Interviewer: The target is a DUF4890 domain-containing protein from Chitinophaga.

Target sequence: MVLKTKTRPAFLAAFLMLITFAASAQNKAILKDSTPEQLAKMQTEWMQEKLGLSTTQTAQVYDVNLQYARKNAPLLQSTAGKRSRFKKLKALQEEKLAALGKILDADQYKNYEALRKQMLNSIKESRK

Starting nanobody, numbered sequentially: EVQLVESGGGLVQAGGSLRLSCVASGINSNLDLMAWYRQPPGNERDWVATIFKSNVYYADSVKGRFTVSRDNAKNTLYLQMNSLEPEDTATYYCWDGWNPIWGQGTLVTVSS

This is the structural model for those sequences.
């Protein structure tokens, strides 16, 4: 028996850092024009500015962002069921957060999580 | 902290034109990812257009009629709206994806 559950918004929000730009019509257009390398570069530049990354951290964060942009790409292009894709993207985001935790210090990591929440709230505001 | 202030809304006849402005202010203002949305009365916000780096993307409903531009020296994003139709009536919002924040909105009313 397949359980009929309503997916909680908090779980959908958990992978929004990369997916934030994919959740709307505008972001689908941008993703169609962008390579994983371009997306990783943009995300790294954003993190460098917002978190105050060192030169060494910037290189390490770029490698992580690129690795997961490449892993996410086929899931974002897939026609598979929405629930199945969300589950896989969520698992990849959790792996990415663990990898970032080895690079970012405690304050940077806390700020990163706060910025992800702020982005989520901004996206939720667009639906009002 | 970054703030967005939209202006240029008003009442205009169908077929007319308006130019909206969105002035961004604050530390580390960055116009690389900016968008216009609109909220028709009683409806959800709809995406209108986005500027990302050097590229501009438009919703199908406004292509050919609306043009986004930006003036980095003034930290200002523009929306030129031509050939306005009554269905363009909405509150228009600027969104900064880099910080991410919304402006307060400016009302555009298009009468027939």
């Amino acid at each position: 028996m397949v359980l009929k559950t309503k997916t909680r918004p908090a779980f959908l929000a958990a992978f929004l850092m990369l997916i934030t730009f994919a959740a709307s019509a505008q972001n689908k257009a941008i993703l169609k024009d962008s390579t994983p390398e371009q997306l990783a570069k943009m995300q790294t530049e954003w993190m460098q500015e917002k978190l105050g990354l060192s030169t060494t951290q910037t290189a390490q964060v770029y490698d992580v962002n690129l690795q997961y942009a490449r892993k996410n790409a086929p899931l974002l292009q897939s026609t598979a069921g929405k629930r199945s894709r969300f589950k896989k993207l969520k698992a990849l985001q959790e792996e990415k957060l663990a990898a970032l935790g080895k690079i970012l210090d405690a304050d940077q990591y806390k700020n990163y999580e706060a910025l992800r929440k702020q982005m989520l709230n901004s996206i939720k505001e667009s639906r009002k | 902290e970054v703030q967005l202030v939209e202006s240029g809304g008003g009442l205009v006849q169908a077929g007319g034109s308006l130019r909206l402005s969105c002035v961004a202010s604050g530390i580390n203002s960055n116009l690389d990812l900016m968008a216009w949305y609109r909220q028709p009365p009683g409806n959800e916000r709809d995406w209108v257009a986005t500027i990302f780096k050097s590229n501009v993307y438009y919703a199908d409903s406004v292509k050919g009629r609306f043009t986004v531009s930006r003036d980095n020296a003034k930290n200002t994003l523009y929306l030129q709206m031509n050939s306005l139709e009554p269905e363009d009536t909405a509150t228009y919002y600027c969104w900064d994806g880099w910080n991410p924040i919304w402006g307060q909105g400016t009302l555009v009313t298009v009468s027939s």

The structures, and the effect of each sequence change, are computed rather than measured.

The first trial combines Asp32Lys, Tyr57His and Pro100Phe in the nanobody. What do the original residues touch?

Designer: Asp32 has no lasting contact. Tyr57 lies against the target's Ala29, Ile30 and Asp33, hydrogen-bonding to the last, while Pro100 rests on its Gln118, Met119 and Ser122. The variant is a better predicted binder and becomes the template. The pose shifts, Lys32 forms salt bridges with target Glu45 and Glu49, His57 keeps tyrosine's partners, and Phe100 reaches target Trp46. Complementary charge and added aromatic packing may both help.

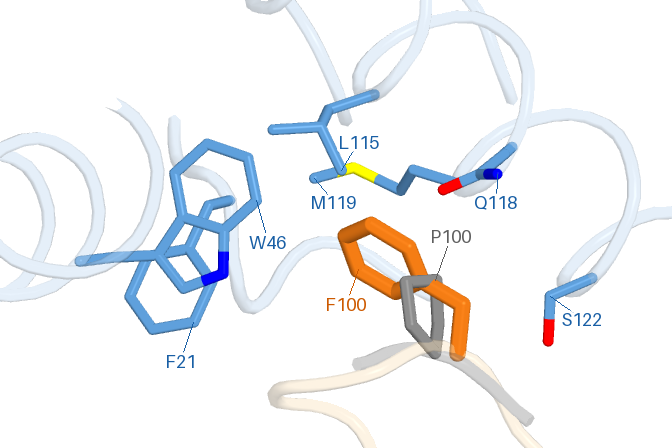
Pro100Phe near target Trp46, Gln118 and Met119, with the old side chain gray, the new one orange and target residues blue. Each close-up shows one of several predicted models, with close polar atoms joined by dashes; the text goes by what most predictions agree on, which may be fewer bonds.

Interviewer: What about Gly97Arg, in CDR3?

Designer: Gly97 makes no consistent contact. The mutation is computed to be highly favorable and joins the template. With another shift in pose, Arg97 packs against the target's Phe21 and hydrogen-bonds to its Gln26 and Asn27. A long side chain with a polar tip seems to suit this mixed aromatic and amide surface.

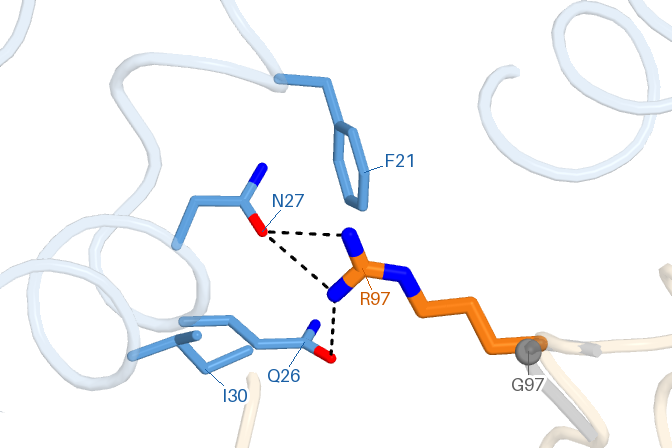
Gly97Arg with target Phe21, Gln26 and Asn27.

Interviewer: How do Thr50Ser, Phe100Tyr and Ile101Ala fare together?

Designer: Thr50 packs against and hydrogen-bonds to target Gln26. Phe100 covers the target's Trp46, Gln118, Met119 and Ser122, and Ile101 only grazes that serine. The calculation strongly disfavors the set. The replacements keep most contacts, but the nanobody's Tyr37 loses its hydrogen bond to target Gln26, and Arg97 leaves target Phe21. Which mutation is responsible is unclear.

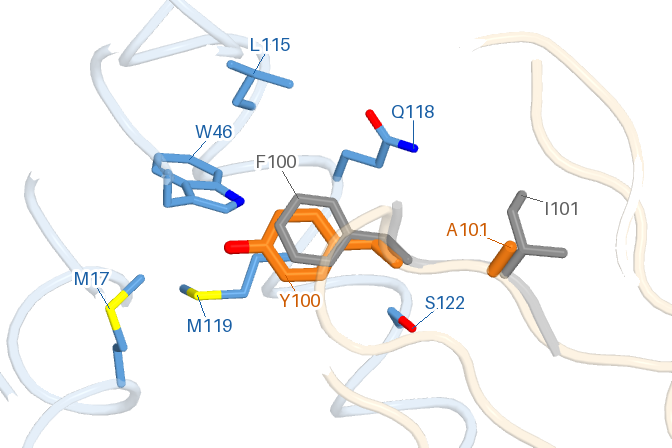
Phe100Tyr and Ile101Ala near target Trp46, Met119 and Ser122.

Interviewer: And Thr50Ser with Asn99Leu and Phe100Trp?

Designer: Alongside the Thr50 and Phe100 contacts just described, Asn99 hydrogen-bonds to target Lys50. This variant is a much poorer predicted binder, with no reliable placement on the target. Leucine cannot make that side-chain bond, and tryptophan may be too bulky, but these are conjectures.

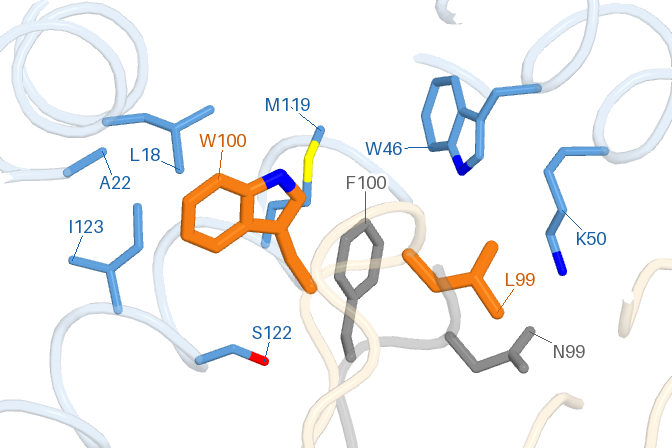
Phe100Trp and Asn99Leu with target Trp46, Lys50 and Met119.

Interviewer: What does Phe100Ile do alone?

Designer: It replaces the ring lying on the target's Trp46, Gln118, Met119 and Ser122, and is computed to be unfavorable. Ile100 retains only Gln118 and Met119. Being hydrophobic is apparently insufficient here, since the shorter, branched side chain misses the target's tryptophan.

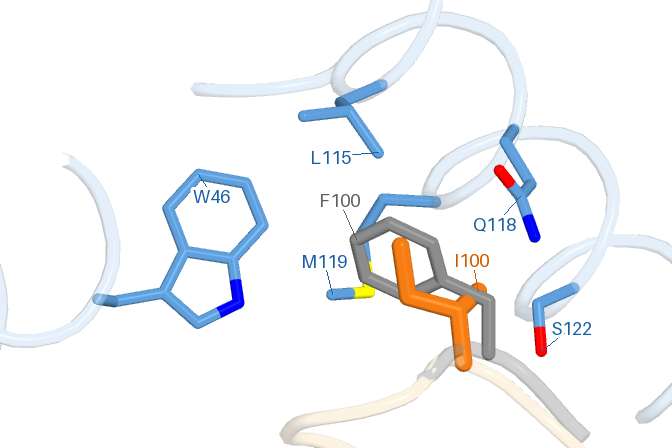
Phe100Ile with target Trp46, Gln118 and Met119.

Interviewer: Take Thr50Leu, Arg97Thr and Trp98Asn.

Designer: Thr50 and Arg97 both hydrogen-bond to target Gln26. Trp98 lies against the target's Glu45, Trp46 and Glu49, bonding to Glu49 and, through backbone, to Trp46. The combination is predicted to be severely damaging, and no dependable pose emerges. Losing a hydroxyl and shrinking both large CDR3 side chains may remove too much of the interface.

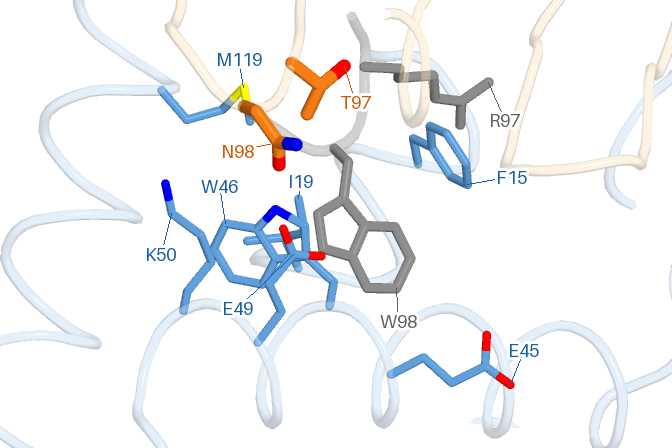
Trp98Asn and Arg97Thr with target Glu45, Trp46 and Glu49.

Interviewer: Suppose His57Tyr, Arg97Gly and Phe100Pro restore those starting residues.

Designer: His57 hydrogen-bonds to target Asp33, Arg97 engages the target's Phe21, Gln26 and Asn27, and Phe100 reaches its Trp46. The reversal is heavily disfavored by the calculation. Tyr57 still packs but lacks the hydrogen bond, Gly97 loses arginine's partners, and Pro100 misses Trp46. Lys32 remains, so its charge apparently cannot make up for these losses.

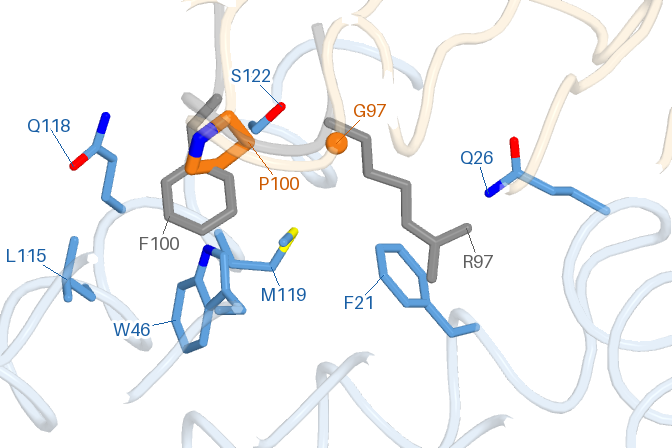
Phe100Pro and Arg97Gly with target Phe21, Gln26 and Trp46.

Interviewer: What happens with Arg97Lys, Trp98Val and Phe100Leu?

Designer: Arg97 bonds to the target's Gln26 and Asn27, while Trp98 and Phe100 both press on its Trp46. The result is a far poorer predicted binder whose position is uncertain. Charge and hydrophobicity are broadly conserved, which suggests that shape and hydrogen bonding matter too.

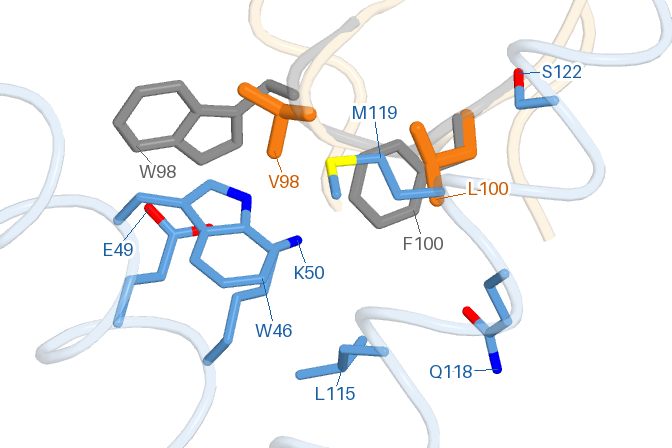
Phe100Leu and Trp98Val, overlaid on the template's pose, near target Trp46, Glu49 and Met119.

Interviewer: How about Phe52Tyr, Asn99Ser and Ile101Leu?

Designer: Phe52 rests on target Met42, Asn99 bonds to target Lys50, and Ile101 brushes target Ser122. Together the mutations are computed to be very unfavorable. Tyr52 adds a hydrogen bond to target Glu45, but Ser99 hardly reaches Lys50, and the nanobody's Trp95 and Arg97 both come off target Phe21. Those losses may outweigh the new bond.

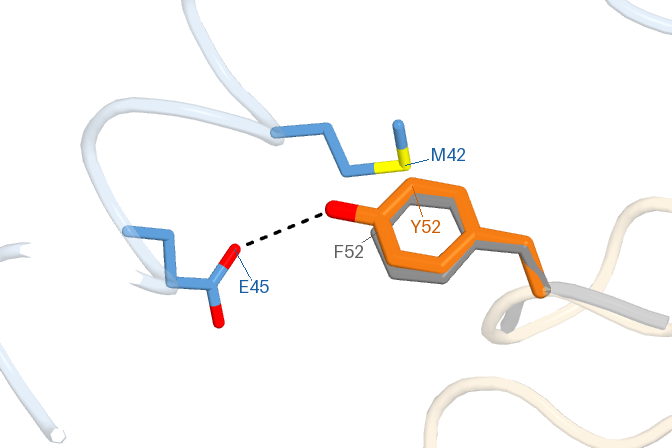
Phe52Tyr with target Met42 and Glu45.

Interviewer: What is the effect of Lys53Phe, in CDR2?

Designer: Lys53 forms a salt bridge with target Glu45, although it also sits near the like charge of target Lys41. The calculation strongly disfavors the swap. Phe53 packs on target Met42, but the bridge is gone, as are those from binder Lys32 to target Glu49 and binder Arg45 to target Glu125. Pairing with the acidic patch seems worth more than the extra packing.

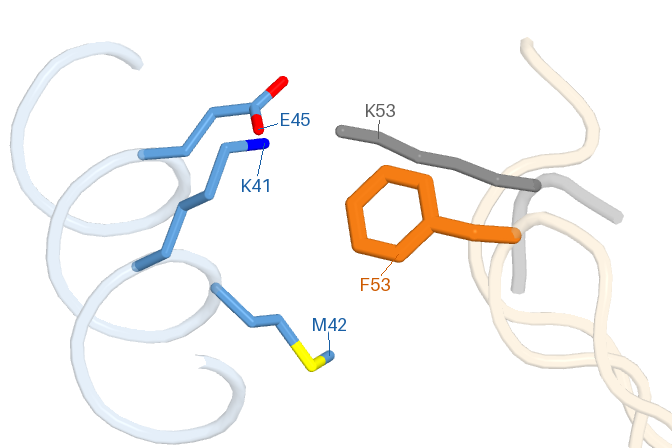
Lys53Phe with target Lys41, Met42 and Glu45.

Interviewer: And Phe52Arg, Arg97Ser and Phe100Tyr together?

Designer: Phe52 touches target Met42, Arg97 spans the target's Phe21, Gln26 and Asn27, and Phe100 sits by its Trp46. This set is predicted to be highly damaging. Arg52 gains a salt bridge to target Glu45 and Tyr100 keeps most of the packing, but Ser97 scarcely meets Gln26. Losing arginine's reach is a plausible cause, though it is not isolated here.

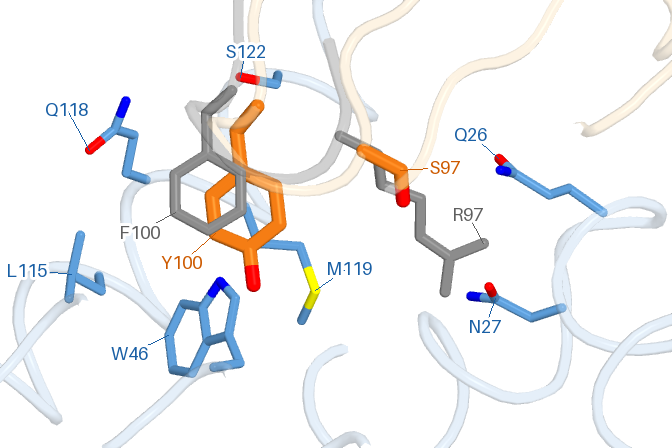
Phe100Tyr and Arg97Ser with target Gln26, Asn27 and Trp46.

Interviewer: What about Arg97Lys by itself?

Designer: Arg97 packs on target Phe21 and bonds to target Gln26 and Asn27. The lysine version is a poorer predicted binder. Lys97 only skims those amides and no longer packs on Phe21. Since the charge is unchanged, arginine's flat guanidinium group, with its multiple hydrogen-bond donors, is probably what this site rewards.

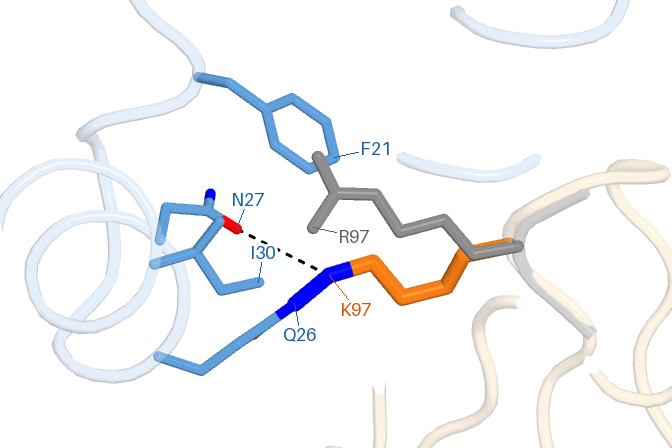
Arg97Lys with target Phe21, Gln26 and Asn27.

Interviewer: And Ile101Phe?

Designer: Ile101 makes only glancing contact with target Ser122. The mutation is computed to be strongly unfavorable. Phe101 has no persistent target partner, and contacts elsewhere disappear, including binder Trp95 against target Phe21. The position's own contacts don't explain this, though it may influence how CDR3 sits.

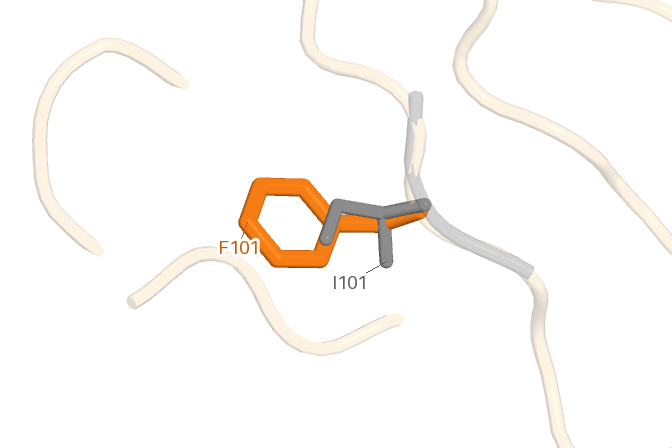
Close-up of Ile101Phe, with no target residue near enough to draw.

Interviewer: Consider His57Tyr, Arg97Gly and Trp98Phe.

Designer: His57 lies along the target's Ala29, Ile30 and Asp33, Arg97 by its Phe21, Gln26 and Asn27, and Trp98 on its Glu45, Trp46 and Glu49. The variant is a much poorer predicted binder. The pose changes: Tyr57 moves to target Met42, Phe98 slides toward target Lys50, and binder Tyr37 releases target Gln26. The CDR3 side chains may help hold the nanobody in register.

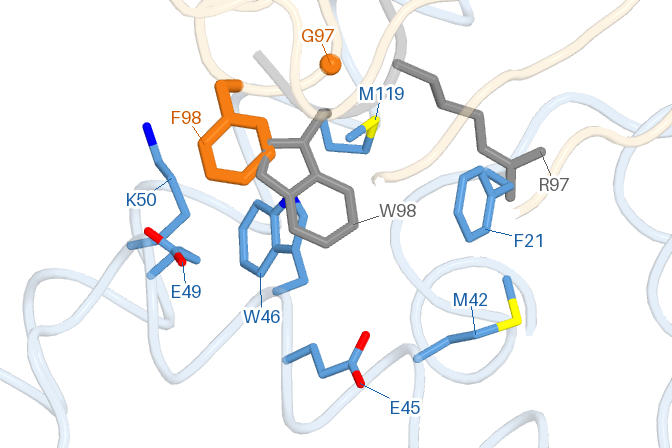
Trp98Phe and Arg97Gly with target Phe21, Trp46, Glu49 and Lys50.

Interviewer: What does Trp98Phe do on its own?

Designer: Trp98 combines broad packing around target Trp46 with a hydrogen bond to target Glu49. Replacing it is predicted to be severely damaging, and the model finds no convincing arrangement. Phenylalanine is smaller and lacks the indole NH, so size, hydrogen bonding or both may be needed.

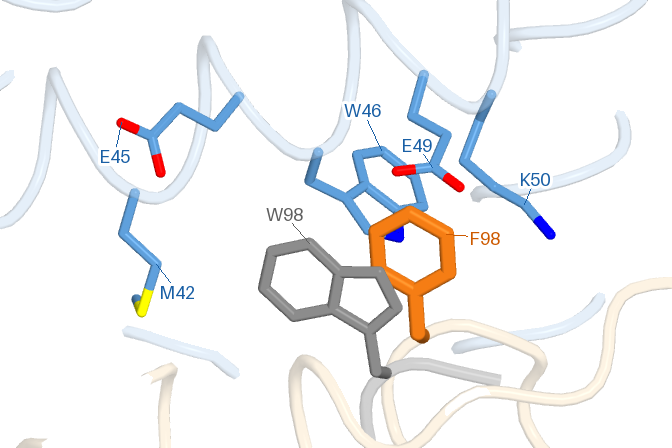
Trp98Phe with target Glu45, Trp46 and Glu49.

Interviewer: How do Phe52Met, Asn55Arg and His57Tyr fare?

Designer: Phe52 contacts target Met42, Asn55 has no regular partner, and His57 packs on the target's Ala29, Ile30 and Asp33, bonding to the last. The calculation favors this set, and it becomes the template. Met52 touches both Ile30 and Met42 on the target, Arg55 forms a salt bridge with Asp33, and Tyr57 preserves histidine's contacts. Flexible packing and the new charge pair could each contribute.

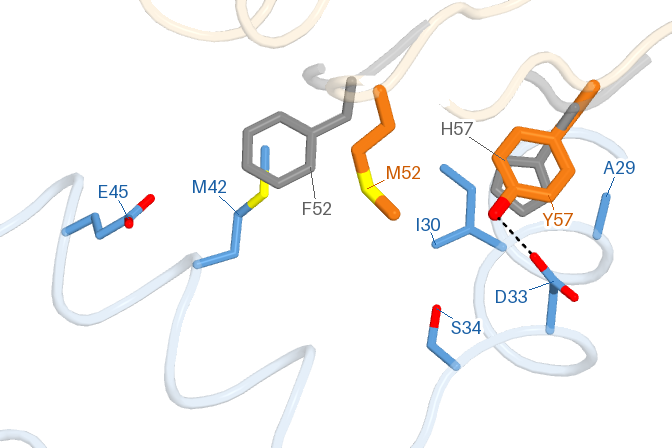
His57Tyr and Phe52Met with target Ala29, Ile30, Asp33 and Met42.

Interviewer: Which design is best overall, and what does this target want?

Designer: That latest template, a far better predicted binder than the start, with a confidently modelled interface. It carries Asp32Lys, Phe52Met, Asn55Arg, Gly97Arg and Pro100Phe, with position 57 back to tyrosine.

Final sequence: EVQLVESGGGLVQAGGSLRLSCVASGINSNLKLMAWYRQPPGNERDWVATIMKSRVYYADSVKGRFTVSRDNAKNTLYLQMNSLEPEDTATYYCWDRWNFIWGQGTLVTVSS

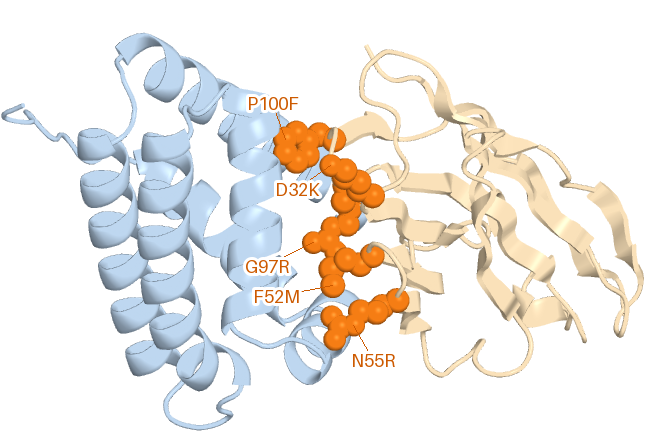
The final complex, target pale blue and binder pale orange, with side chains that differ from the start as orange spheres.

Designer: The predictions favor large, specific side chains in CDR3: arginine at 97 for the target's Phe21, Gln26 and Asn27, tryptophan at 98 for its Trp46 and Glu49, and phenylalanine at 100 for its Trp46 and Met119. They also favor Lys53 opposite target Glu45. Support for Lys32 and Arg55 facing target acids, and Met52 on the hydrophobic patch, comes only from combined mutations. The nanobody's Tyr37 and Thr50 hydrogen-bond to target Gln26, and its Trp95 and Trp102 to target Ser122, though their individual importance is untested.

The calculations argue against seemingly conservative swaps at 97, 98 and 100, against trading the charge at 53 for an aromatic ring, and against phenylalanine at 101, however peripheral that position looks.